Antibody Fv design against a STAS/SEC14 domain-containing protein

The target was a STAS/SEC14 domain-containing protein from Undibacterium: MKTVKNSTVQHAQGAFKQHGRVDMALRGKTISVQACGPFNLELMNALVALEGEFLSSHVGQGPFTEIVEFSGSVLASPEVMVGHAELLKMLKGAGLAHKATAYVIPAHLEGLAFMRPVAIKNYSALDWPFAIFDNLDEANLWIRDFA

Starting Fv, numbered sequentially along each chain: VH: QVQLQESGPGLVKPSETLSLTCTVSGGSISSRRYWWGWIRQPPGKGLEWIGSINFNGNTDYNPSLKSRVTISVDTSKNQFSLKMNSMTAADTAVYYCARVGGYVAEDGIAKIYLDLDYWGQGTLVTVSS VL: QSALTQPPSVSGAPGQRVAISCTGSSAKLGKSNKAHWYQQLPRTAPKLLIYGSDKRPSGVPDRFSGSQSGTSASLVITGLQPEDEADYFCQSYVSSLYLQVFGTGTKVTVL

Structure prediction before any mutation:
């Protein structure tokens, strides 16, 4: 099956960019996201642009489910997590929230202790179905219940 | 407490279709947390999973049986059902329905076990002329 | 399809320890594929005894314990009692194939 790929690398701007990378692809009814940390504010700005491009490319094809696979690090500044919460609010308000989002975070990744409670709070505040797994197979099983 | 009860005929003629229903009480089949399964056990033999279904009607089937098995769900009656075509003497077995476990959160991380935590009492289905 | 492998029978005297093995390929047992165990008393439905390789549901005596290392799982019964005479089955889920797999079953005899 062919996938459609988009990347924050295509939206990178500014003088100094030691930031992670987020790639998105549509795989059937599920958005497959690869998120390589650490995550900084420049990456957050690129993610907003990527999301806009994704929405334009897939008008009327939603709603989707989403799986986000993390690698490298899940360290993110508090400012980045606030920005992500604002992006979620914008998507929800526009009727573009996903049916469910699963994070896959390997147990050894640095930043998990901070990312876990903050992510859970941000999604639950919007009644956006959300869970964190340490492996992709279980995330896929969980996501199937929202398809 | 969740209870499951199988119902249907105990005798099926060769080549005919088996139809069984599992009624769930003390809990809701509409829960996203669980799947609902059918398992059989020929007399004196081991357990064989037939298939499972969730409240939305998504199904998984044992590949060796898939061509002749249909599982369905009726959430308004809190029931799920099994149909198995082209029955033969080899299909004589006790048929069980069961609840398939879902996810639990452990320290904020979800885990999925898919254990079978509640079973019906079973119903013997004999395939004979 | 293919079953998890268990010994056909084990036996012990009252008070003794017995162990039941459950083995399979890495697709069937591994870090993502935890073993679950069921006790089936004569002429009854199976009952969940252990899930997630080592977890006991409420109401299961602590003389039943489970463990898993790699592609091998084990159920241990200590302080064997006459009422433990039953068939025991392991089970796992093969997530890549969406397949529930049972073990071949082990008859425990109390001497």
């Amino acid at each position: 099956m062919k996938t459609v790929k988009n990347s924050t690398v295509q939206h990178a701007q500014g003088a100094f960019k030691q930031h992670g990378r987020v790639d998105m692809a549509l795989r059937g009814k599920t958005i497959s996201v690869q998120a390589c940390g650490p995550f900084n504010l420049e990456l957050m700005n690129a993610l907003v642009a990527l999301e806009g491009e994704f929405l334009s490319s897939h008008v009327g094809q939603g709603p989707f489910t989403e799986i986000v696979e993390f690698s490298g690090s899940v360290l993110a500044s508090p400012e980045v997590m606030v920005g992500h919460a604002e992006l979620l609010k914008m998507l929800k308000g526009a009727g573009l929230a996903h049916k469910a989002t699963a994070y896959v975070i390997p147990a050894h990744l640095e930043g998990l202790a901070f990312m876990r409670p903050v992510a859970i709070k941000n999604y639950s505040a919007l009644d956006w179905p959300f869970a964190i797994f340490d492996n992709l197979d279980e995330a896929n099983l969980w996501i199937r219940d929202f398809a | 407490q969740v209870q499951l009860q199988e119902s249907g005929p105990g005798l099926v003629k060769p080549s005919e279709t088996l139809s069984l229903t599992c009624t769930v009480s003390g809990g809701s089949i509409s829960s996203r947390r669980y799947w609902w399964g059918w398992i059989r056990q020929p007399p004196g033999k081991g357990l064989e999973w037939i298939g499972s279904i969730n409240f939305n009607g998504n199904t998984d089937y044992n590949p060796s049986l898939k061509s002749r098995v249909t599982i369905s769900v009726d959430t308004s009656k809190n029931q799920f059902s099994l149909k198995m075509n082209s029955m033969t003497a080899a299909d004589t077995a006790v048929y069980y329905c069961a609840r398939v476990g879902g996810y639990v959160a452990e320290d904020g991380i979800a885990k999925i076990y898919l254990d079978l935590d509640y079973w019906g009492q079973g119903t013997l289905v004999t395939v004979s002329s | 399809q293919s079953a998890l492998t268990q010994p056909p029978s084990v036996s012990g005297a009252p008070g003794q320890r017995v162990a039941i093995s459950c083995t399979g390929s890495s697709a069937k047992l591994g870090k993502s594929n935890k073993a679950h165990w069921y006790q089936q008393l004569p002429r009854t439905a199976p009952k969940l005894l252990i899930y997630g390789s080592d977890k006991r549901p409420s109401g299961v005596p602590d003389r039943f314990s489970g463990s898993q290392s790699g592609t091998s799982a084990s159920l241990v019964i200590t302080g064997l009692q006459p009422e433990d005479e039953a068939d025991y089955f392991c089970q796992s889920y093969v997530s890549s194939l969406y397949l529930q797999v049972f073990g071949t079953g082990t008859k425990v005899t109390v001497l």

All structures and binding changes were computed, not measured in the lab.

1. The first round put tyrosine in place of VH Trp35, which lay against target Arg144 and hydrogen-bonded to Asp145. Once it was introduced, the predicted interaction persisted almost unaltered. Tyrosine lost the packing but kept a bond to Asp145, which may have sufficed.

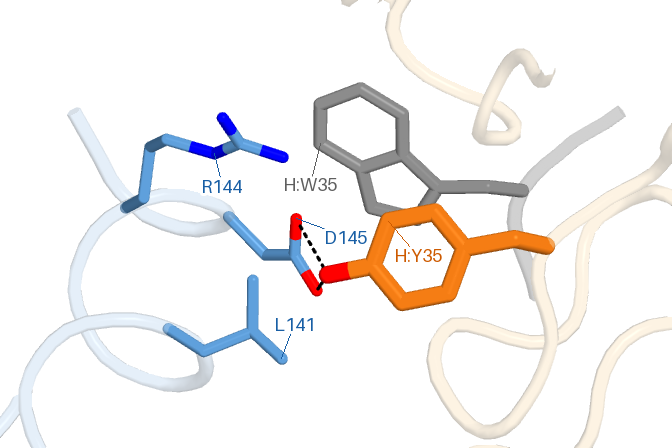
Tyrosine in place of VH Trp35 near target Leu141, Arg144 and Asp145, with the old side chain gray, the new one orange and the target blue. Here and below, any dashes link polar atoms that lie close in one sampled model; the text counts only contacts that most of the models share.

2. Methionine went in place of VH Arg32, lysine in place of VH Asn56 and aspartate in place of VL Tyr98. Respectively, these had touched target Asp145 and Phe146, grazed Asp145, and rested on Leu141 and Arg144. For predicted binding, the set was neutral. Met32 kept the packing, Lys56 bonded to Asp145's backbone and Asp98 paired with Arg144, perhaps offset by losses such as VH Asn54's bond to Asp145.

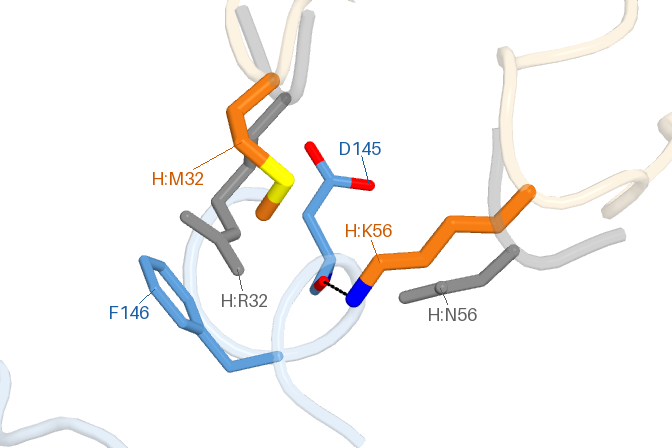
Methionine and lysine in place of VH Arg32 and Asn56, near target Asp145 and Phe146.

3. Tryptophan replaced VH Asp60, salt-bridged to target Arg144, and isoleucine replaced VL Tyr93, which touched Leu141. Asparagine replaced VH Ile112, nestled among target Phe133, Glu138, Leu141 and Trp142. Together they severely compromised predicted affinity. No reliable pose emerged, plausibly because a charge pair and hydrophobic packing were removed at once.

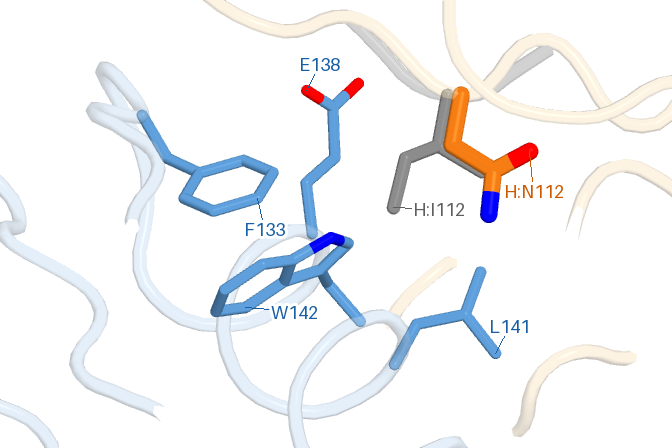
Asparagine in place of VH Ile112, with target Phe133, Glu138, Leu141 and Trp142.

4. Leucine was tried in place of the same VH Ile112. In its presence, modelled binding appeared unaffected. It lost the two aromatic contacts but retained target Leu141 and the backbone bond to Glu138, suggesting some tolerance of hydrophobic shape.

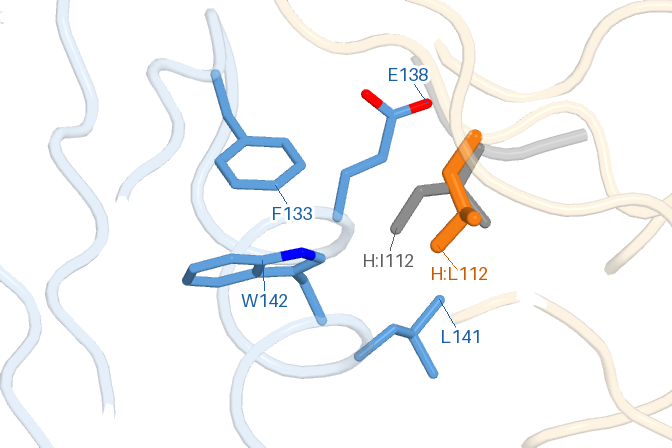
Leucine in place of VH Ile112, with target Phe133, Glu138, Leu141 and Trp142.

5. Asparagine went in place of VL Ser95, which hydrogen-bonded to target Asp137. The predicted interaction stayed about the same. Asn95 only brushed Asp137 and Leu141, so the bond seemed dispensable.

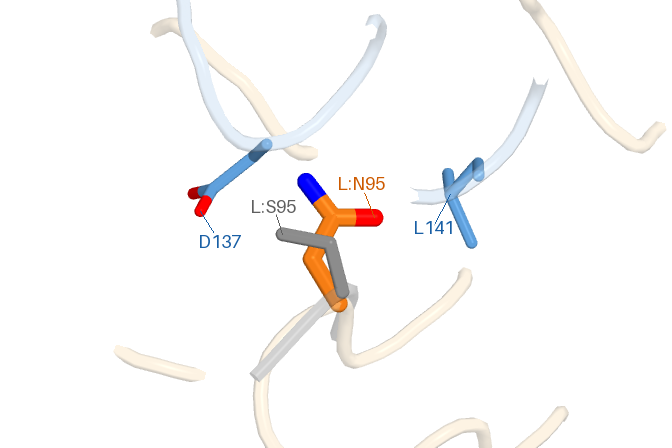
Asparagine in place of VL Ser95, near target Asp137 and Leu141.

6. In CDR-H3, arginine replaced VH Tyr103, serine replaced Ile109 and tyrosine replaced Lys111. On the target, the first had touched Trp142, the second Arg116, Ile132 and Phe133, and the third had salt-bridged Asp134. The combination was highly detrimental to predicted binding. The complex could not be modelled confidently, possibly through losing both nonpolar packing and charge pairing.

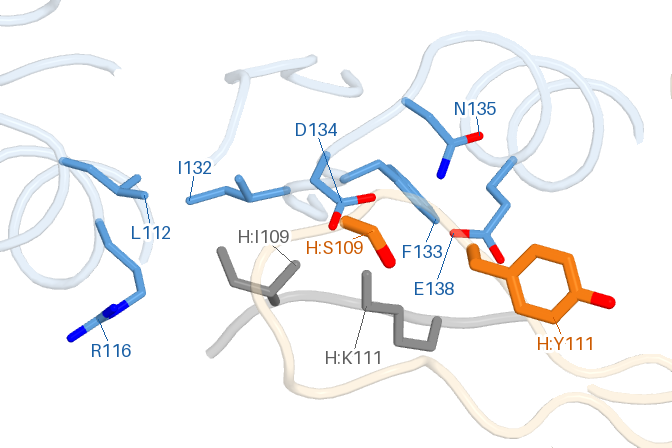
Serine and tyrosine in place of VH Ile109 and Lys111, laid onto the earlier pose near target Arg116, Ile132, Phe133 and Asp134.

7. Glutamine went in place of VH Asp107, which made a backbone hydrogen bond with target Arg116. Predicted affinity was compromised. The bond survived, but VH Ile109 lost target Phe133, so the longer side chain may have shifted the loop.

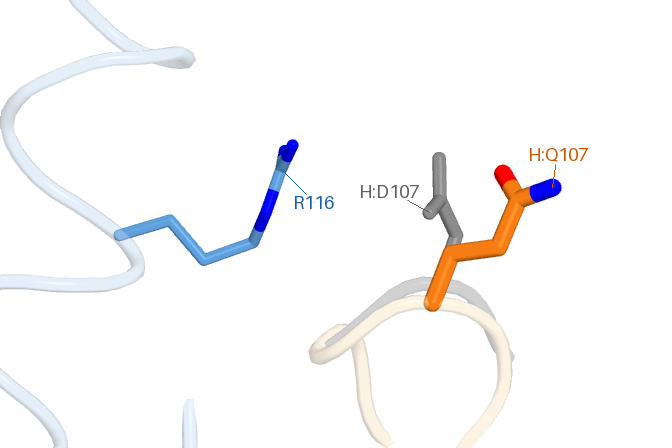
Glutamine in place of VH Asp107, beside target Arg116.

8. Valine went in place of VH Tyr103, which leaned on target Trp142. Modelled binding appeared enhanced, and this design became the current lead. Valine also touched Trp142; a compact hydrophobe may have fitted better, though the contacts did not show why.

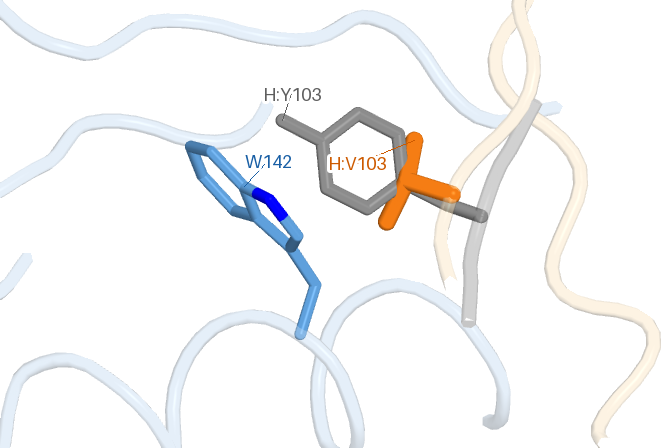
Valine in place of VH Tyr103, beside target Trp142.

9. Valine was next put in place of VH Asp60, the partner of target Arg144. The predicted interaction weakened sharply. Val60 scarcely reached Arg144, VH Trp35 lost target Asp145 and VL Tyr93 lost Leu141. New contacts from VL Ser32 and Ser96 did not compensate, suggesting that the salt bridge anchored the interface.

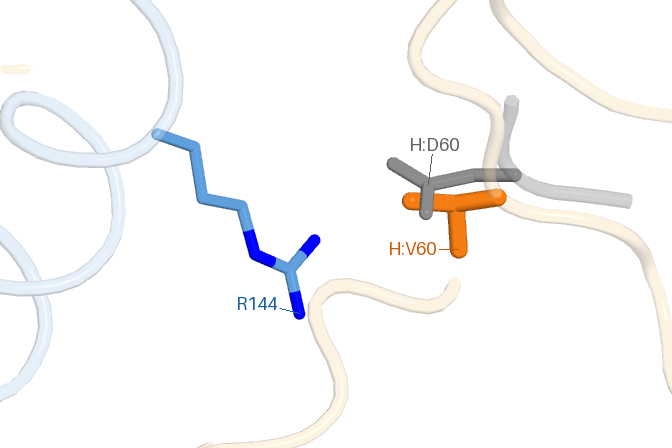
Valine in place of VH Asp60, near target Arg144.

10. Valine went in place of VH Gly108, which skimmed target Arg116, Ile120 and Ile132. For predicted binding, this was strongly detrimental. No dependable pose was found; the loop probably needed glycine's small size or backbone flexibility.

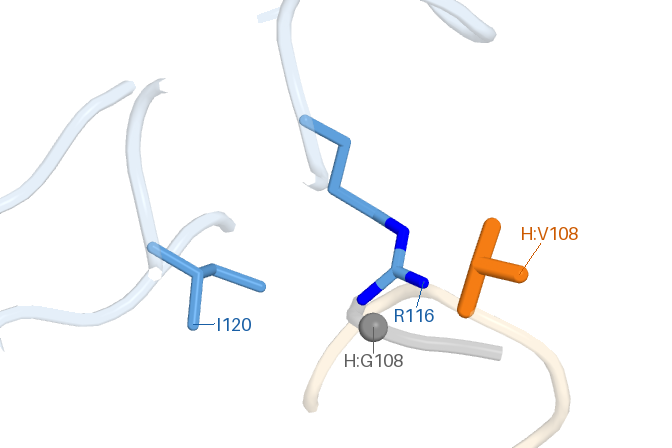
Valine in place of VH Gly108, near target Arg116 and Ile120.

11. Arginine replaced VH Trp35, isoleucine replaced VH Asn58 and asparagine replaced VH Asp107. The old residues had, respectively, engaged target Arg144 and Asp145, grazed Arg144, and made the backbone bond with Arg116. Predicted affinity improved, and all three mutations entered the current lead. Arg35 salt-bridged Asp145, Ile58 made only light contact and Asn107 kept its bond. VH Phe55 gained target Asp145 and Phe146, and VH Asn56 bonded to Ala147's backbone. A closer fit to the target's C-terminus may have helped, but no mutation was isolated.

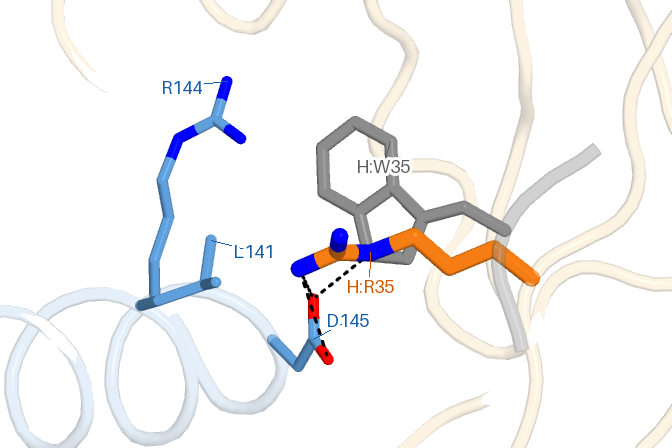
Arginine in place of VH Trp35, near target Leu141, Arg144 and Asp145.

12. Isoleucine went in place of VH Val103, which touched target Trp142, and lysine in place of VL Tyr98, which touched Arg144. Modelled binding appeared greatly diminished. Ile103 added target Phe133, but Lys98 and VH Arg35 both sat near the like-charged Arg144, and the new VH Phe55 and Asn56 contacts vanished. Added bulk or repulsion in this arrangement might have contributed, but the two could not be separated.

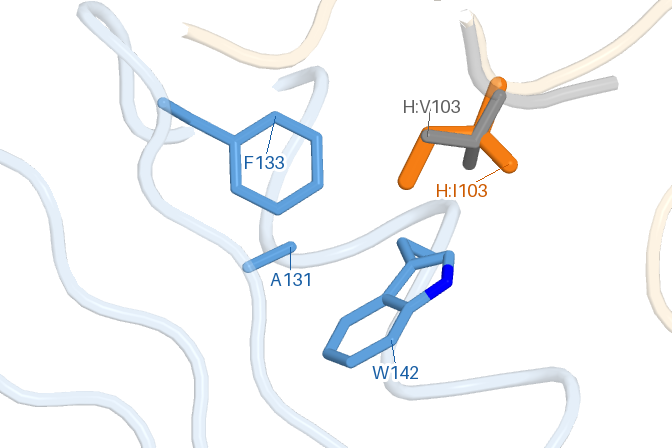
Isoleucine in place of VH Val103, near target Ala131, Phe133 and Trp142.

13. Proline replaced VH Gly108, near target Arg116, and leucine replaced VL Tyr98, on Arg144. Isoleucine replaced VH Ala110, which touched target Phe133 and bonded backbone to backbone with Ile132. The predicted interaction weakened drastically. The pose became uncertain, perhaps because rigidity and bulk kept CDR-H3 from pairing with the target strand.

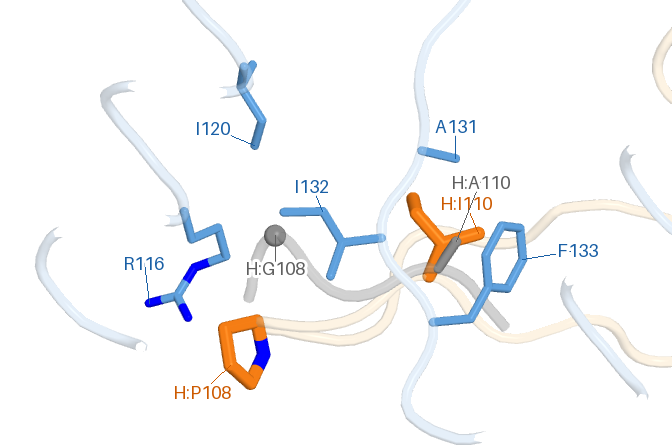
Proline and isoleucine in place of VH Gly108 and Ala110, near target Arg116, Ile120, Ile132 and Phe133.

14. Leucine went in place of VH Ile109, then touching target Leu112, Arg116 and Ile132 through Asp134, and histidine in place of VH Lys111, paired with Asp134. For predicted binding, the pair was neutral. Leu109 kept part of the packing and His111 bonded to target Glu138, apparently adequate substitutes. The VH Phe55 and Asn56 contacts disappeared here too, suggesting they mattered little.

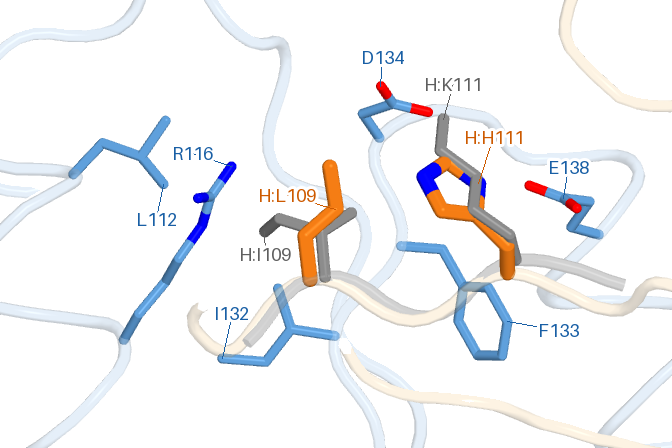
Leucine and histidine in place of VH Ile109 and Lys111, near target Arg116, Phe133, Asp134 and Glu138.

15. Threonine replaced VH Ile58, which brushed target Arg144, Asp145 and Ala147, and serine replaced VH Gly108, which brushed Arg116, Ile120 and Ile132. Predicted affinity was badly compromised. Thr58 barely reached Arg144, while Ser108 pressed on Arg116. Given round 10, losing glycine was the likelier cause.

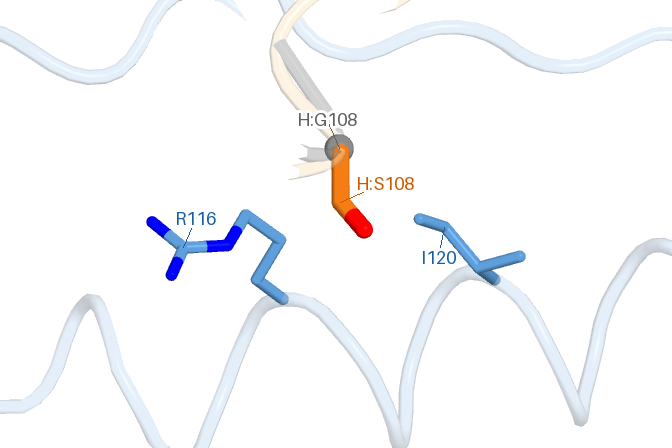
Serine in place of VH Gly108, near target Arg116 and Ile120.

16. Tryptophan returned in place of VH Arg35, paired with target Asp145, and arginine went in place of VH Ile109, packed between target Arg116 and the Ile132 strand. Modelled binding appeared heavily diminished. No convincing pose remained. Since earlier leads had carried Trp35, the likelier problem was a positive charge in a largely nonpolar site beside Arg116.

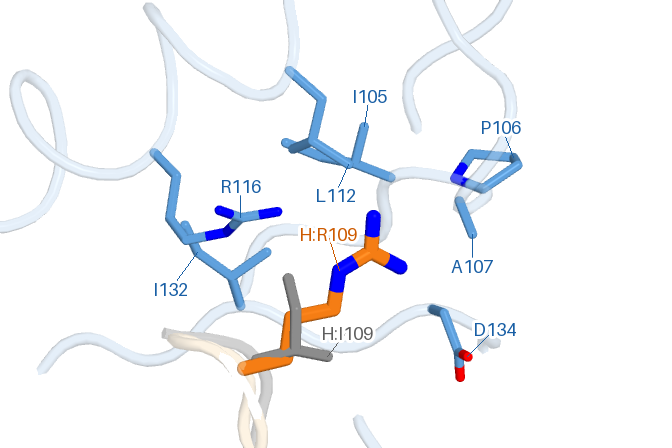
Arginine in place of VH Ile109, near target Leu112, Arg116, Ile132 and Asp134.

17. Asparagine went in place of VH Leu114, which grazed target Leu141, and lysine in place of VL Tyr98, which rested on Arg144. The predicted interaction strengthened, and both mutations were kept. Each new residue made only glancing contact, while VH Arg32 bonded to the backbone of target Asp145 and VH Val103 reached Phe133. Lys98 had also featured in round 12, so its effect seemed to depend on context; the contacts did not clearly explain the gain.

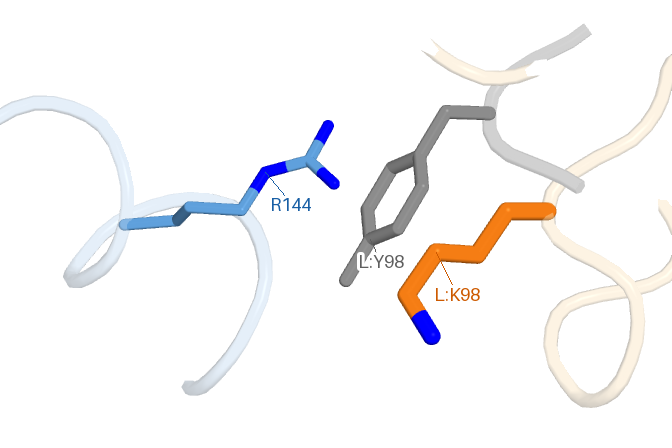
Lysine in place of VL Tyr98, near target Arg144.

The best design overall, predicted to bind far better than the start, carried VH Arg35, Ile58, Val103, Asn107 and Asn114 with VL Lys98: VH: QVQLQESGPGLVKPSETLSLTCTVSGGSISSRRYRWGWIRQPPGKGLEWIGSINFNGITDYNPSLKSRVTISVDTSKNQFSLKMNSMTAADTAVYYCARVGGVVAENGIAKIYNDLDYWGQGTLVTVSS VL: QSALTQPPSVSGAPGQRVAISCTGSSAKLGKSNKAHWYQQLPRTAPKLLIYGSDKRPSGVPDRFSGSQSGTSASLVITGLQPEDEADYFCQSYVSSLKLQVFGTGTKVTVL

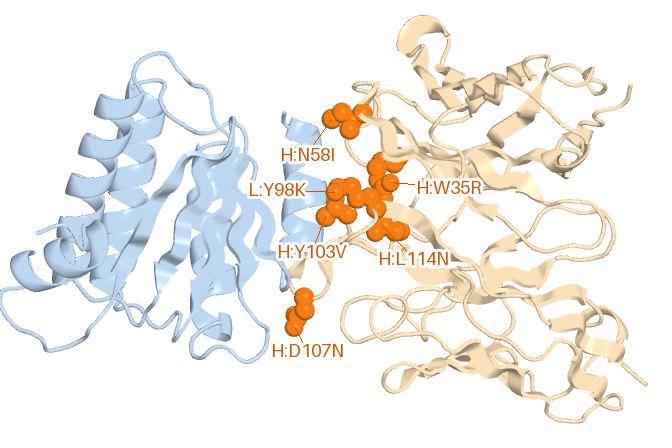
The final complex, with the target pale blue, the binder pale orange and the mutated side chains as orange spheres.

The predictions favored a CDR-H3 lying along the target's Ile132 strand and against the helix carrying Leu141 and Trp142. That meant glycine at VH 108, the backbone-bonded alanine at VH 110, isoleucine or leucine at VH 109 and 112, and compact valine at VH 103. Lysine or histidine at VH 111 could meet target Asp134 or Glu138.

Beyond that loop, they favored aspartate at VH 60 opposite target Arg144, and hydrogen-bond donors such as VH Arg32 and Asn54 around Asp145. VH 35 and VL 95 were more forgiving. The clearest things to avoid were replacing VH Gly108 and removing the charge of VH Asp60. Glutamine at VH 107 was also disfavored, as were polar or charged residues at VH 109 and 112, though those appeared only alongside other mutations.